The target is methylmalonyl-CoA epimerase from candidate division TA06 bacterium, and the binder is a nanobody. Residues are numbered sequentially along each chain as shown.

Target sequence: MIREMDHIGIAVENIEKAIETYTRLFGVTVDHREELSERSLEVAFLKVGDVMLELICPTSEESIVHKFLENKGEGLHHLCFKTDNVEETVQELKNQSFRLAQMPAKGAHGRIVAFLHPRDCHGVLIELAQEA

Starting nanobody sequence: QVKLEESGGGSVQTGGSLRLTCAASGRTSRIGAMGWFRQAPGKEREFVSGILIADGFTGYADSVKGRFTISRDNAKNTVDLQMNSLKPEDTAIYYCAAADFPGISDEPDLYDYWGQGTQVTVSS

Predicted structure:
């Protein structure tokens, strides 16, 4: 089942500028950076207390995050919660009438992720993540 | 408006191949994902395969993995489904579907646009 938050995703147009802003705001450093070349994305993780912020930035117009930025601008993109088994969790949520916007697939850090559709979550994009 | 038109359906024998094409027209820049569903007589419409338009990420139903391949041509606004090693169980009306949201879902009601369907018949 879903037990705890993994991170908050924030869509940004310039990852270096966003890193500078948030590291200065919170007095933290970058915990981890990763390029997801197959998805045309760059991500940066900042740990603020017990909460992880994930800055997500497209590296080309072929990124789905590029489309988000065009339509909605910079800002909160998704909330991610941990699960022990994403496929079992997804099946239980489907039994409760939650619909998947994205079926289980590989995400960052080699994890398996799925997304619930924001129409079922009051406009919030919910990600479920299982450790690899 | 987005309009989807399927082509390439027909009849083949078990073990054969078919290639379906879906052409999108109209306000195609809003499309985030395209894919294929199928419906056999007396059954609900079921997910077959999907592809994200921006980066080409693909997804498949377990029943077709390794046999079907989805691809897209953004210049032509088309998505193709190459169906190999066809079985009688693949007999169905195949529908092209598209969604503004860039995610590959197996839920039909999350897709915003639908084609009219094309019949695929696989005989023993």
């Amino acid at each position: 089942m879903i037990r705890e938050m993994d991170h908050i995703g924030i869509a940004v147009e310039n990852i270096e500028k966003a890193i500078e802003t948030y590291t200065r705001l919170f007095g933290v450093t970058v915990d981890h950076r990763e390029e997801l070349s197959e998805r045309s994305l760059e991500v940066a993780f900042l740990k603020v207390g017990d909460v992880m912020l994930e800055l997500i930035c497209p590296t080309s117009e072929e990124s789905i995050v590029h489309k988000f930025l065009e339509n909605k601008g910079e800002g909160l993109h998704h909330l991610c919660f941990k699960t022990d088994n994403v496929e079992e969790t997804v099946q239980e949520l489907k039994n409760q009438s939650f619909r998947l916007a994205q079926m289980p697939a590989k995400g960052a850090h080699g994890r398996i992720v799925a997304f619930l559709h924001p129409r079922d979550c009051h406009g919030v994009l919910i990600e479920l993540a299982q450790e690899a | 408006q987005v309009k989807l038109e399927e082509s390439g359906g027909g009849s083949v024998q078990t073990g054969g191949s078919l290639r379906l094409t879906c052409a999108a027209s109209g306000r195609t820049s809003r499309i985030g994902a395209m894919g294929w569903f199928r419906q056999a007589p007396g059954k609900e419409r079921e997910f077959v395969s999907g592809i994200l338009i921006a980066d080409g990420f693909t997804g498949y139903a377990d029943s077709v993995k390794g046999r079907f391949t989805i691809s897209r041509d953004n210049a032509k606004n088309t998505v193709d489904l190459q169906m190999n090693s066809l079985k009688p169980e693949d007999t169905a009306i195949y529908y092209c579907a598209a969604a503004d949201f860039p995610g590959i879902s197996d839920e039909p009601d999350l897709y915003d646009y639908w084609g009219q369907g094309t019949q695929v018949t696989v005989s023993s």

Every structure and every outcome described here was computed by a structure prediction model, and none has been tested in the laboratory.

## Leu110 to Ser

The first design changed Leu110, in the nanobody's CDR3, to Ser. By the model it was far more likely to bind than the starting sequence, so Ser110 was carried forward. Leu110 had packed its greasy side chain on the target's Arg99 and His117. Ser110 instead used its side chain to hydrogen-bond the backbone of the target's Leu100. Nearby, the binder's Glu107 also gained a side-chain hydrogen bond to that backbone. A likely reason for the gain is polarity: a small hydroxyl can satisfy an exposed backbone group, which leucine cannot.

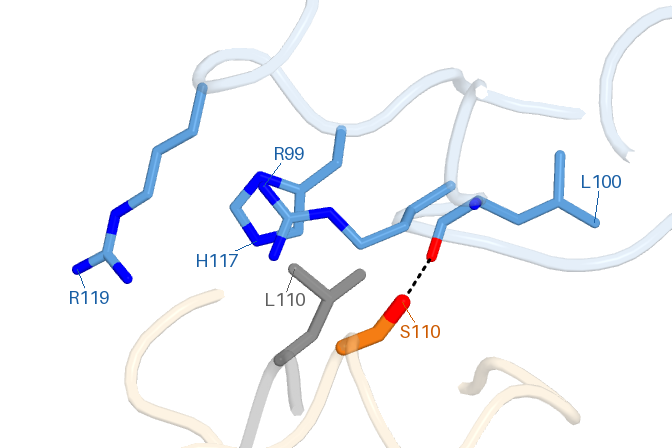
Leu110 to Ser, with the old side chain in gray, the new one in orange and the target's Arg99, Leu100, His117 and Arg119 in blue. Only one of the repeated predictions is pictured each time, with dashes for its possible hydrogen bonds; some don't hold up in repeat predictions, and the text doesn't count them.

## Phe57 to Ser and Ser105 to Leu

This design made two swaps in the parent sequence, Phe57 to Ser in CDR2 and Ser105 to Leu in CDR3. Together they were predicted to be strongly deleterious, and neither was kept. In the parent, Phe57 packed on the target's Arg39 and Ala105, while the side chain of Ser105 hydrogen-bonded the backbone of Leu100. The model did not place the new design reliably, so its contacts cannot be read. The pair removed an aromatic surface from one spot and a polar group from another, which may explain the drop, but the result cannot be divided between them.

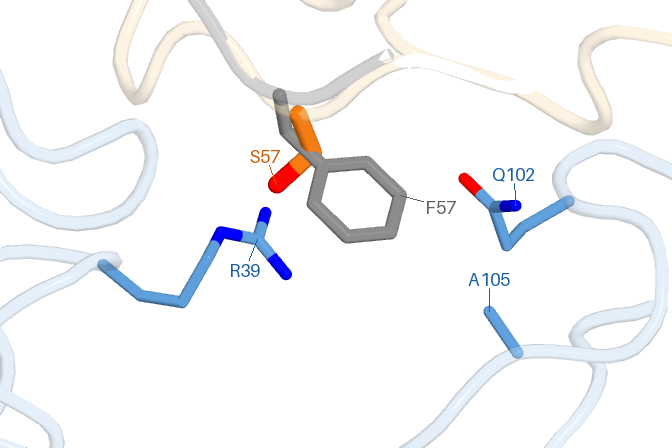
Phe57 to Ser, with the variant laid onto the earlier design's pose, near the target's Arg39, Gln102 and Ala105.

## Ser110 to Thr

Here Ser110 became Thr, which also carries a hydroxyl but adds a methyl group. The model rated the design less likely to bind than the parent sequence, and Ser110 stayed. Thr110 packed on the target's Arg99 and His117, much as leucine had, and the hydrogen bond to the Leu100 backbone was gone. Glu107 lost its own bond to that backbone too. New salt bridges from Glu107 to the target's Lys94 and from Asp109 to Arg99 did not make up the difference. The extra bulk of threonine probably disfavored the small, polar contact that serine made.

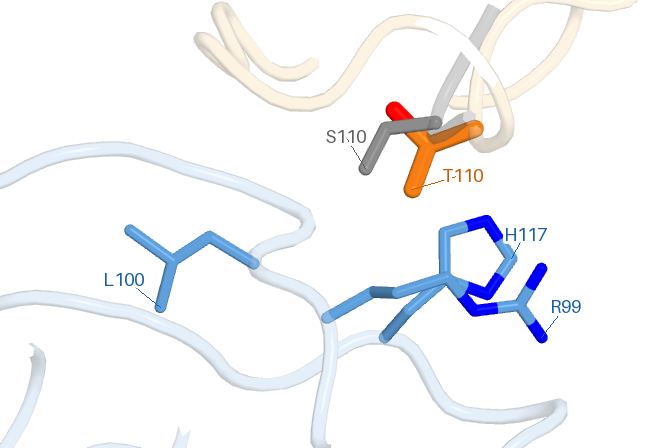
Ser110 to Thr, beside the target's Arg99, Leu100 and His117.

## Arg30 to Lys and Phe101 to Ile

Two swaps were combined: Arg30 to Lys in CDR1 and Phe101 to Ile in CDR3. The design was predicted to be beneficial, and both changes joined the parent sequence. Residue 30 had no steady contact with the target before or after. At position 101, the phenylalanine had packed on the target's Ala101 and Leu125, whereas the isoleucine packed on His117 and Pro118. A smaller hydrophobic side chain may suit this patch better. That is only a suggestion, since the two swaps were not tested apart.

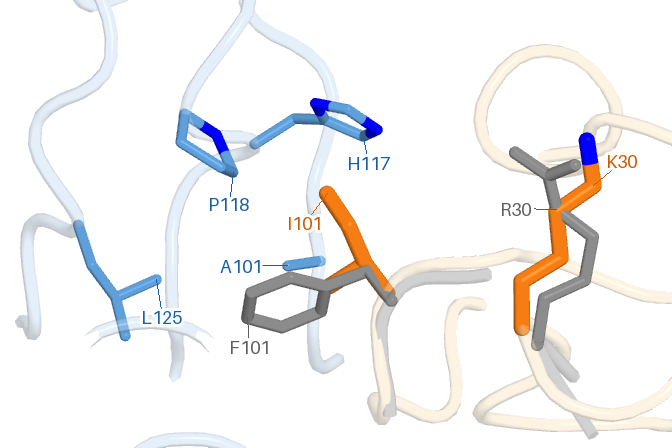
Phe101 to Ile and Arg30 to Lys, with the target's Ala101, His117, Pro118 and Leu125.

## Asp55 to Glu and Glu107 to Asp

This design exchanged one acid for the other at two sites, Asp55 to Glu in CDR2 and Glu107 to Asp in CDR3. It came out far less likely to bind, by the model, and the parent sequence was unchanged. Asp55 had formed a salt bridge with the target's Arg39 and a backbone-to-backbone hydrogen bond with Glu62. Glu107 had packed on Lys94 and Arg99 and hydrogen-bonded the Leu100 backbone. No dependable placement was predicted for the variant. Both swaps kept the negative charge and altered only side-chain length, so length probably matters at one site or both.

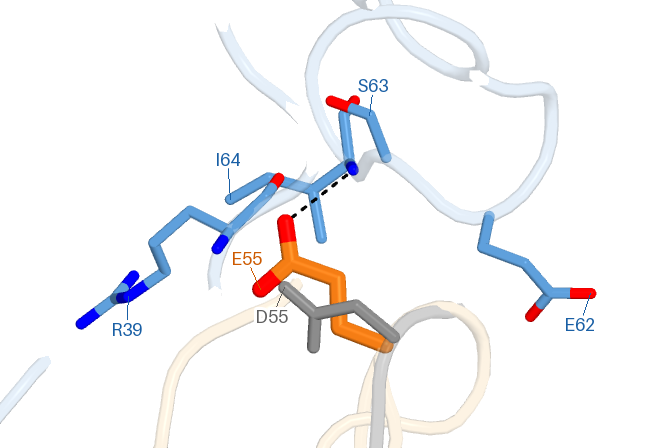
Asp55 to Glu, near the target's Arg39, Glu62, Ser63 and Ile64.

## Pro102 to Phe

Pro102, in CDR3, was replaced by Phe. The single swap was predicted to be strongly deleterious, and proline was retained. Pro102 had packed on the target's Ile64. Phe102 kept that contact and added Lys67, so the contacts alone do not explain the fall. The much larger ring may have been hard to accommodate here. More contact was not, in this case, a better prediction.

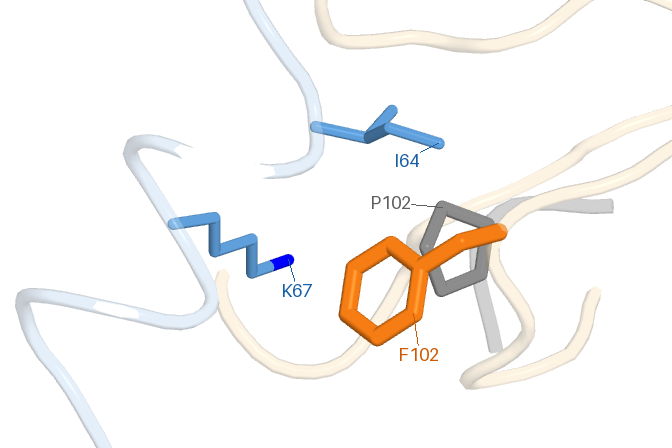
Pro102 to Phe, against the target's Ile64 and Lys67.

## Ile104 to Val

In this design Ile104, in CDR3, became Val, which is one carbon smaller. The model judged it less likely to bind, and the parent sequence kept Ile104. The residue held the target through its backbone, bonded to Ala101, Gln102 and Met103, and all of those bonds survived the swap. The one listed loss was elsewhere, where the binder's Ala54 no longer packed on Ile64. The contacts offer no clear reason for the result.

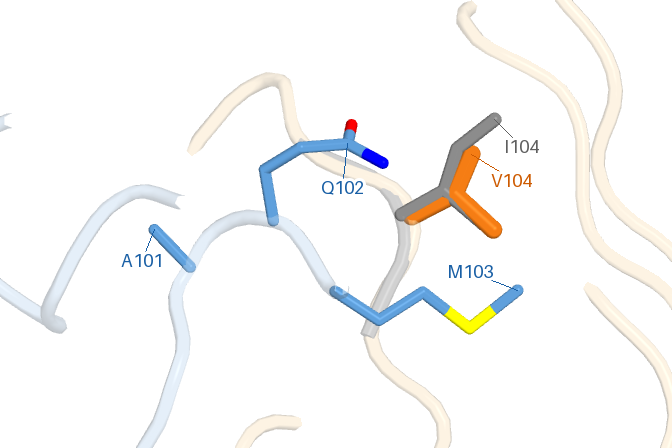
Ile104 to Val, alongside the target's Ala101, Gln102 and Met103.

## Leu52 to Ile and Ile104 to Val

The valine swap was tried again, now with Leu52 to Ile in CDR2. This time the design was more likely to bind than the parent sequence, by the model, and both swaps were carried forward. Residue 52 touched the target only lightly, at Arg39 and Ile64 before and also at Gln102 after. The backbone bonds of residue 104 were again intact, while the backbone bond between Asp55 and the target's Glu62 was lost. Since Val104 alone had scored below the same parent, Ile52 appears to have helped when valine was present. The small change in contacts does not show why.

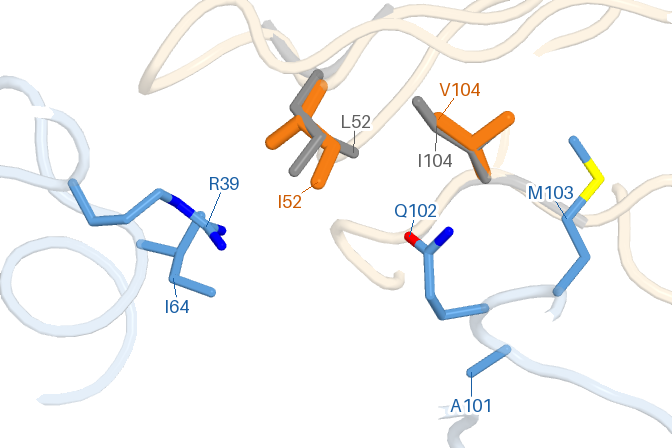
Ile104 to Val and Leu52 to Ile, with the target's Arg39, Ile64, Ala101, Gln102 and Met103.

## Gly103 to Leu and Asp112 to Gly

Two CDR3 positions changed here, Gly103 to Leu and Asp112 to Gly. The combination was predicted to be strongly deleterious, so Gly103 and Asp112 remained. Gly103 had made only light contact with the target's Ala101 and Gln102, while Asp112 had formed a salt bridge with Arg119. The variant had no trustworthy predicted placement. Losing the charge of Asp112 would remove that salt bridge, and leucine would add bulk at a close spot. Either could have contributed, and the design does not separate them.

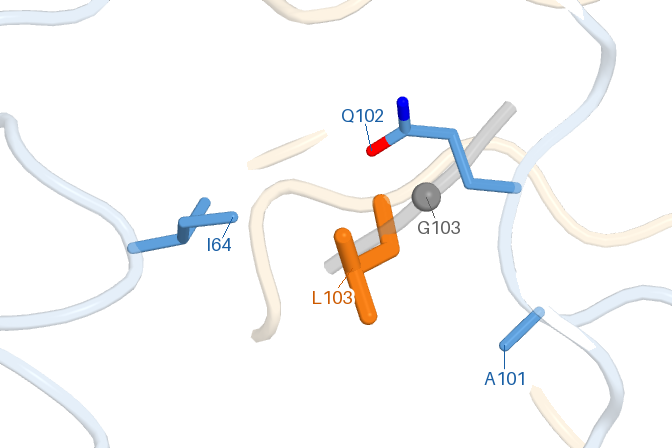
Gly103 to Leu, near the target's Ile64, Ala101 and Gln102.

## Asp109 to Glu and Ser110 to Leu

This design lengthened an acid, Asp109 to Glu, and returned position 110 from Ser to Leu. The model rated it far less likely to bind, and the parent sequence stood. Asp109 had packed on the target's Arg99 and bonded it through its own backbone. Ser110 had hydrogen-bonded the Leu100 backbone with its side chain, a bond leucine cannot make. That loss is a reasonable partial explanation, but the model did not settle on a clear position for the variant, and the share due to Glu109 is unknown.

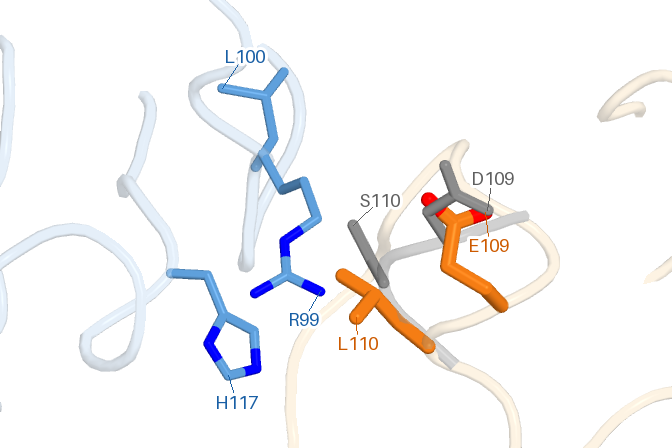
Ser110 to Leu and Asp109 to Glu, beside the target's Arg99, Leu100 and His117.

## Ser110 to Gly

Ser110 was next reduced to Gly, which has no side chain beyond hydrogen. The swap was predicted to be deleterious, and serine stayed in place. Gly110 only grazed the target's Leu100 and His117, and the hydrogen bond to the Leu100 backbone disappeared. Glu107 gained a salt bridge with Lys94 but lost its bond to the same backbone. The missing hydroxyl is the likely cause: being small was not enough without a polar group.

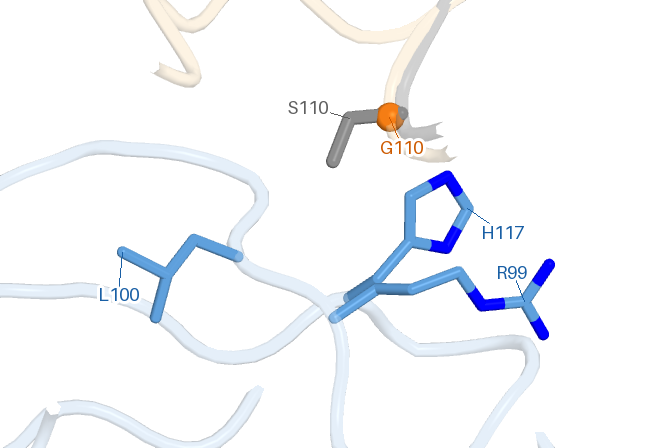
Ser110 to Gly, with the target's Arg99, Leu100 and His117.

## Lys30 to His and Asp106 to Tyr

The two swaps here were Lys30 to His in CDR1 and Asp106 to Tyr in CDR3. Together they made the design far less likely to bind, by the model, and neither was adopted. Residue 30 again had no steady contact with the target. Asp106 had formed a salt bridge with Lys94 and packed on Met103. Tyr106 packed on Lys94, Leu100 and Met103, but had no negative charge to offer the lysine. Loss of that charge pairing probably counted for more than the added surface, though the histidine's effect was not isolated.

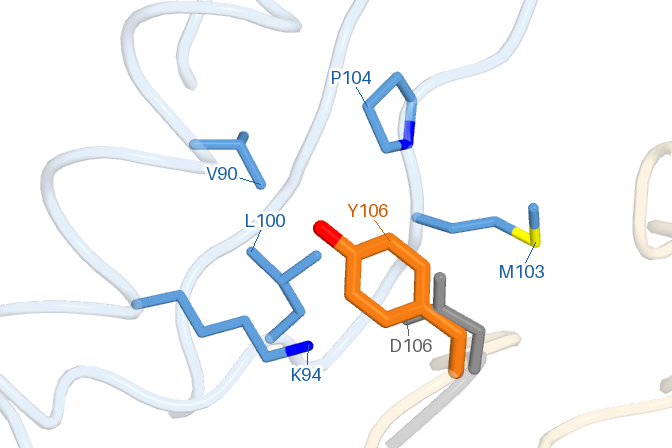
Asp106 to Tyr, near the target's Val90, Lys94, Leu100, Met103 and Pro104.

## Ile101 to Phe and Ser110 to Leu

This design put back two of the starting residues, Phe101 and Leu110. It was predicted to be strongly deleterious, and the parent sequence kept Ile101 and Ser110. Phe101 packed on the target's Ala101, Pro118 and Leu125, and Leu110 on Arg99 and His117. The serine's bond to the Leu100 backbone was lost, as was one backbone bond between Val104 and Ala101. A salt bridge from Asp109 to Arg99 appeared without rescuing the design. Greasy contact seems to have been a poor trade for polar contact at position 110, although the pair was judged only as a whole.

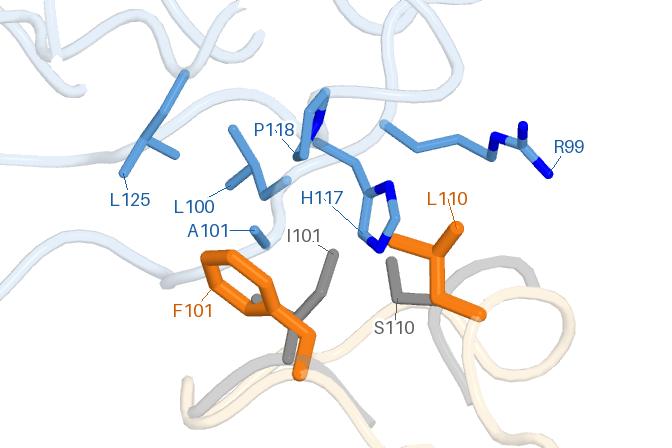
Ile101 to Phe and Ser110 to Leu, with the target's Arg99, Leu100, Ala101, His117, Pro118 and Leu125.

## Ala54 to Phe

Ala54, in CDR2, was enlarged to Phe. The model found the design less likely to bind, and alanine was kept. Ala54 had packed on the target's Ile64. Phe54 held that contact and added Lys67, and the backbone bond between Asp55 and Glu62 returned. The contacts therefore do not account for the decline, though the size of the ring may have been a burden.

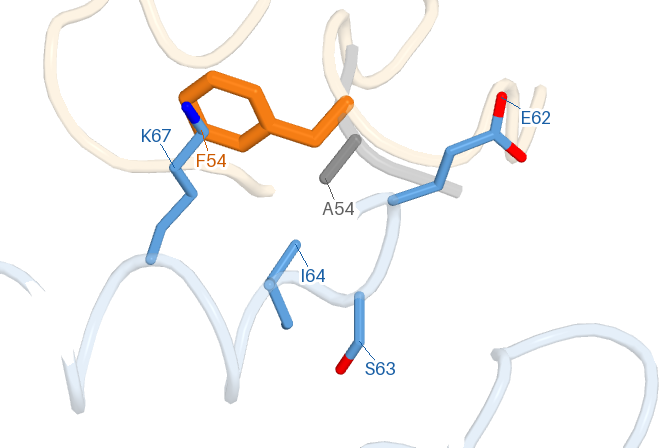
Ala54 to Phe, against the target's Glu62, Ser63, Ile64 and Lys67.

## Phe57 to Ile and Ser105 to Asn

This design paired Phe57 to Ile in CDR2 with Ser105 to Asn in CDR3. It was predicted to be strongly deleterious, and the parent sequence was left as it was. Phe57 had packed on the target's Arg39 and Ala105, while Ile57 made only slight contact with Glu38 and Arg39. Asn105 kept the side-chain bond to the Leu100 backbone and also packed on Ala101. The weaker contact at position 57 is the more visible loss, perhaps because isoleucine lacks the flat aromatic face of phenylalanine, but the swaps were not separated.

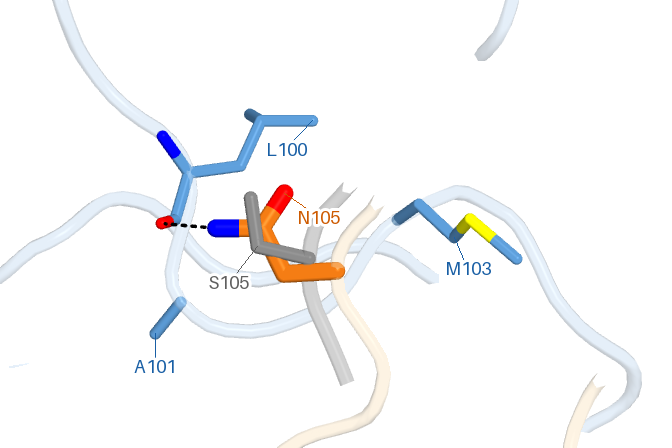
Ser105 to Asn, near the target's Leu100, Ala101 and Met103.

## The best design

The best design carried five changes from the start: Arg30 to Lys, Leu52 to Ile, Phe101 to Ile, Ile104 to Val and Leu110 to Ser. The model rated it far more likely to bind than the starting sequence.

Final nanobody sequence: QVKLEESGGGSVQTGGSLRLTCAASGRTSKIGAMGWFRQAPGKEREFVSGIIIADGFTGYADSVKGRFTISRDNAKNTVDLQMNSLKPEDTAIYYCAAADIPGVSDEPDSYDYWGQGTQVTVSS

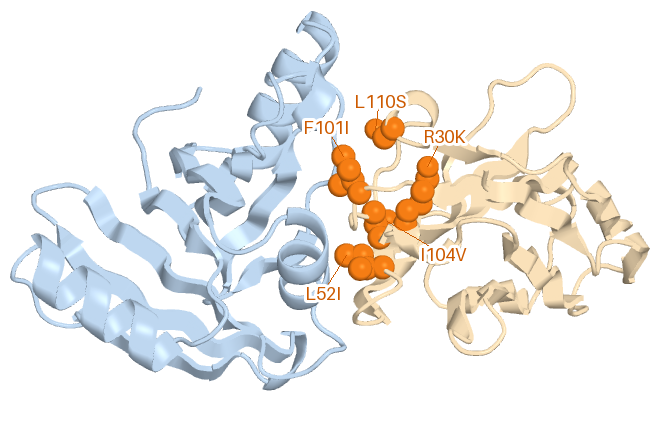
The whole final complex, with the target in pale blue, the binder in pale orange and the side chains that differ from the start as orange spheres.

## What this target wants from a binder

The predictions favor a CDR3 that meets the target's loop from Arg99 to Met103 with small polar groups and its own backbone. Position 110 gave the clearest lesson. Serine, small and able to hydrogen-bond the Leu100 backbone, outranked leucine, threonine and glycine when each was compared singly. Serine at 105 reaches the same backbone, but its replacements were tested only alongside changes at 57.

Around this loop the target is rich in positive charge, and the best design keeps acids facing it: Asp55 toward Arg39, Asp106 and Glu107 toward Lys94, Asp109 toward Arg99 and Asp112 toward Arg119. Designs that altered these acids all fell far behind, even when one acid replaced another, though always with a second swap present. Keeping both charge and length is the cautious choice.

Hydrophobic contacts look best when fitted to their place. Phenylalanine at 57 is favored over serine or isoleucine, with the doubt that both came in pairs. Isoleucine at 101 is favored over phenylalanine with similar doubt. Near Ile64 and Lys67, the predictions favor compact residues, Ala54 and Pro102, and advise against phenylalanine at either. Valine at 104 is favored only with isoleucine at 52, so those two are best chosen together.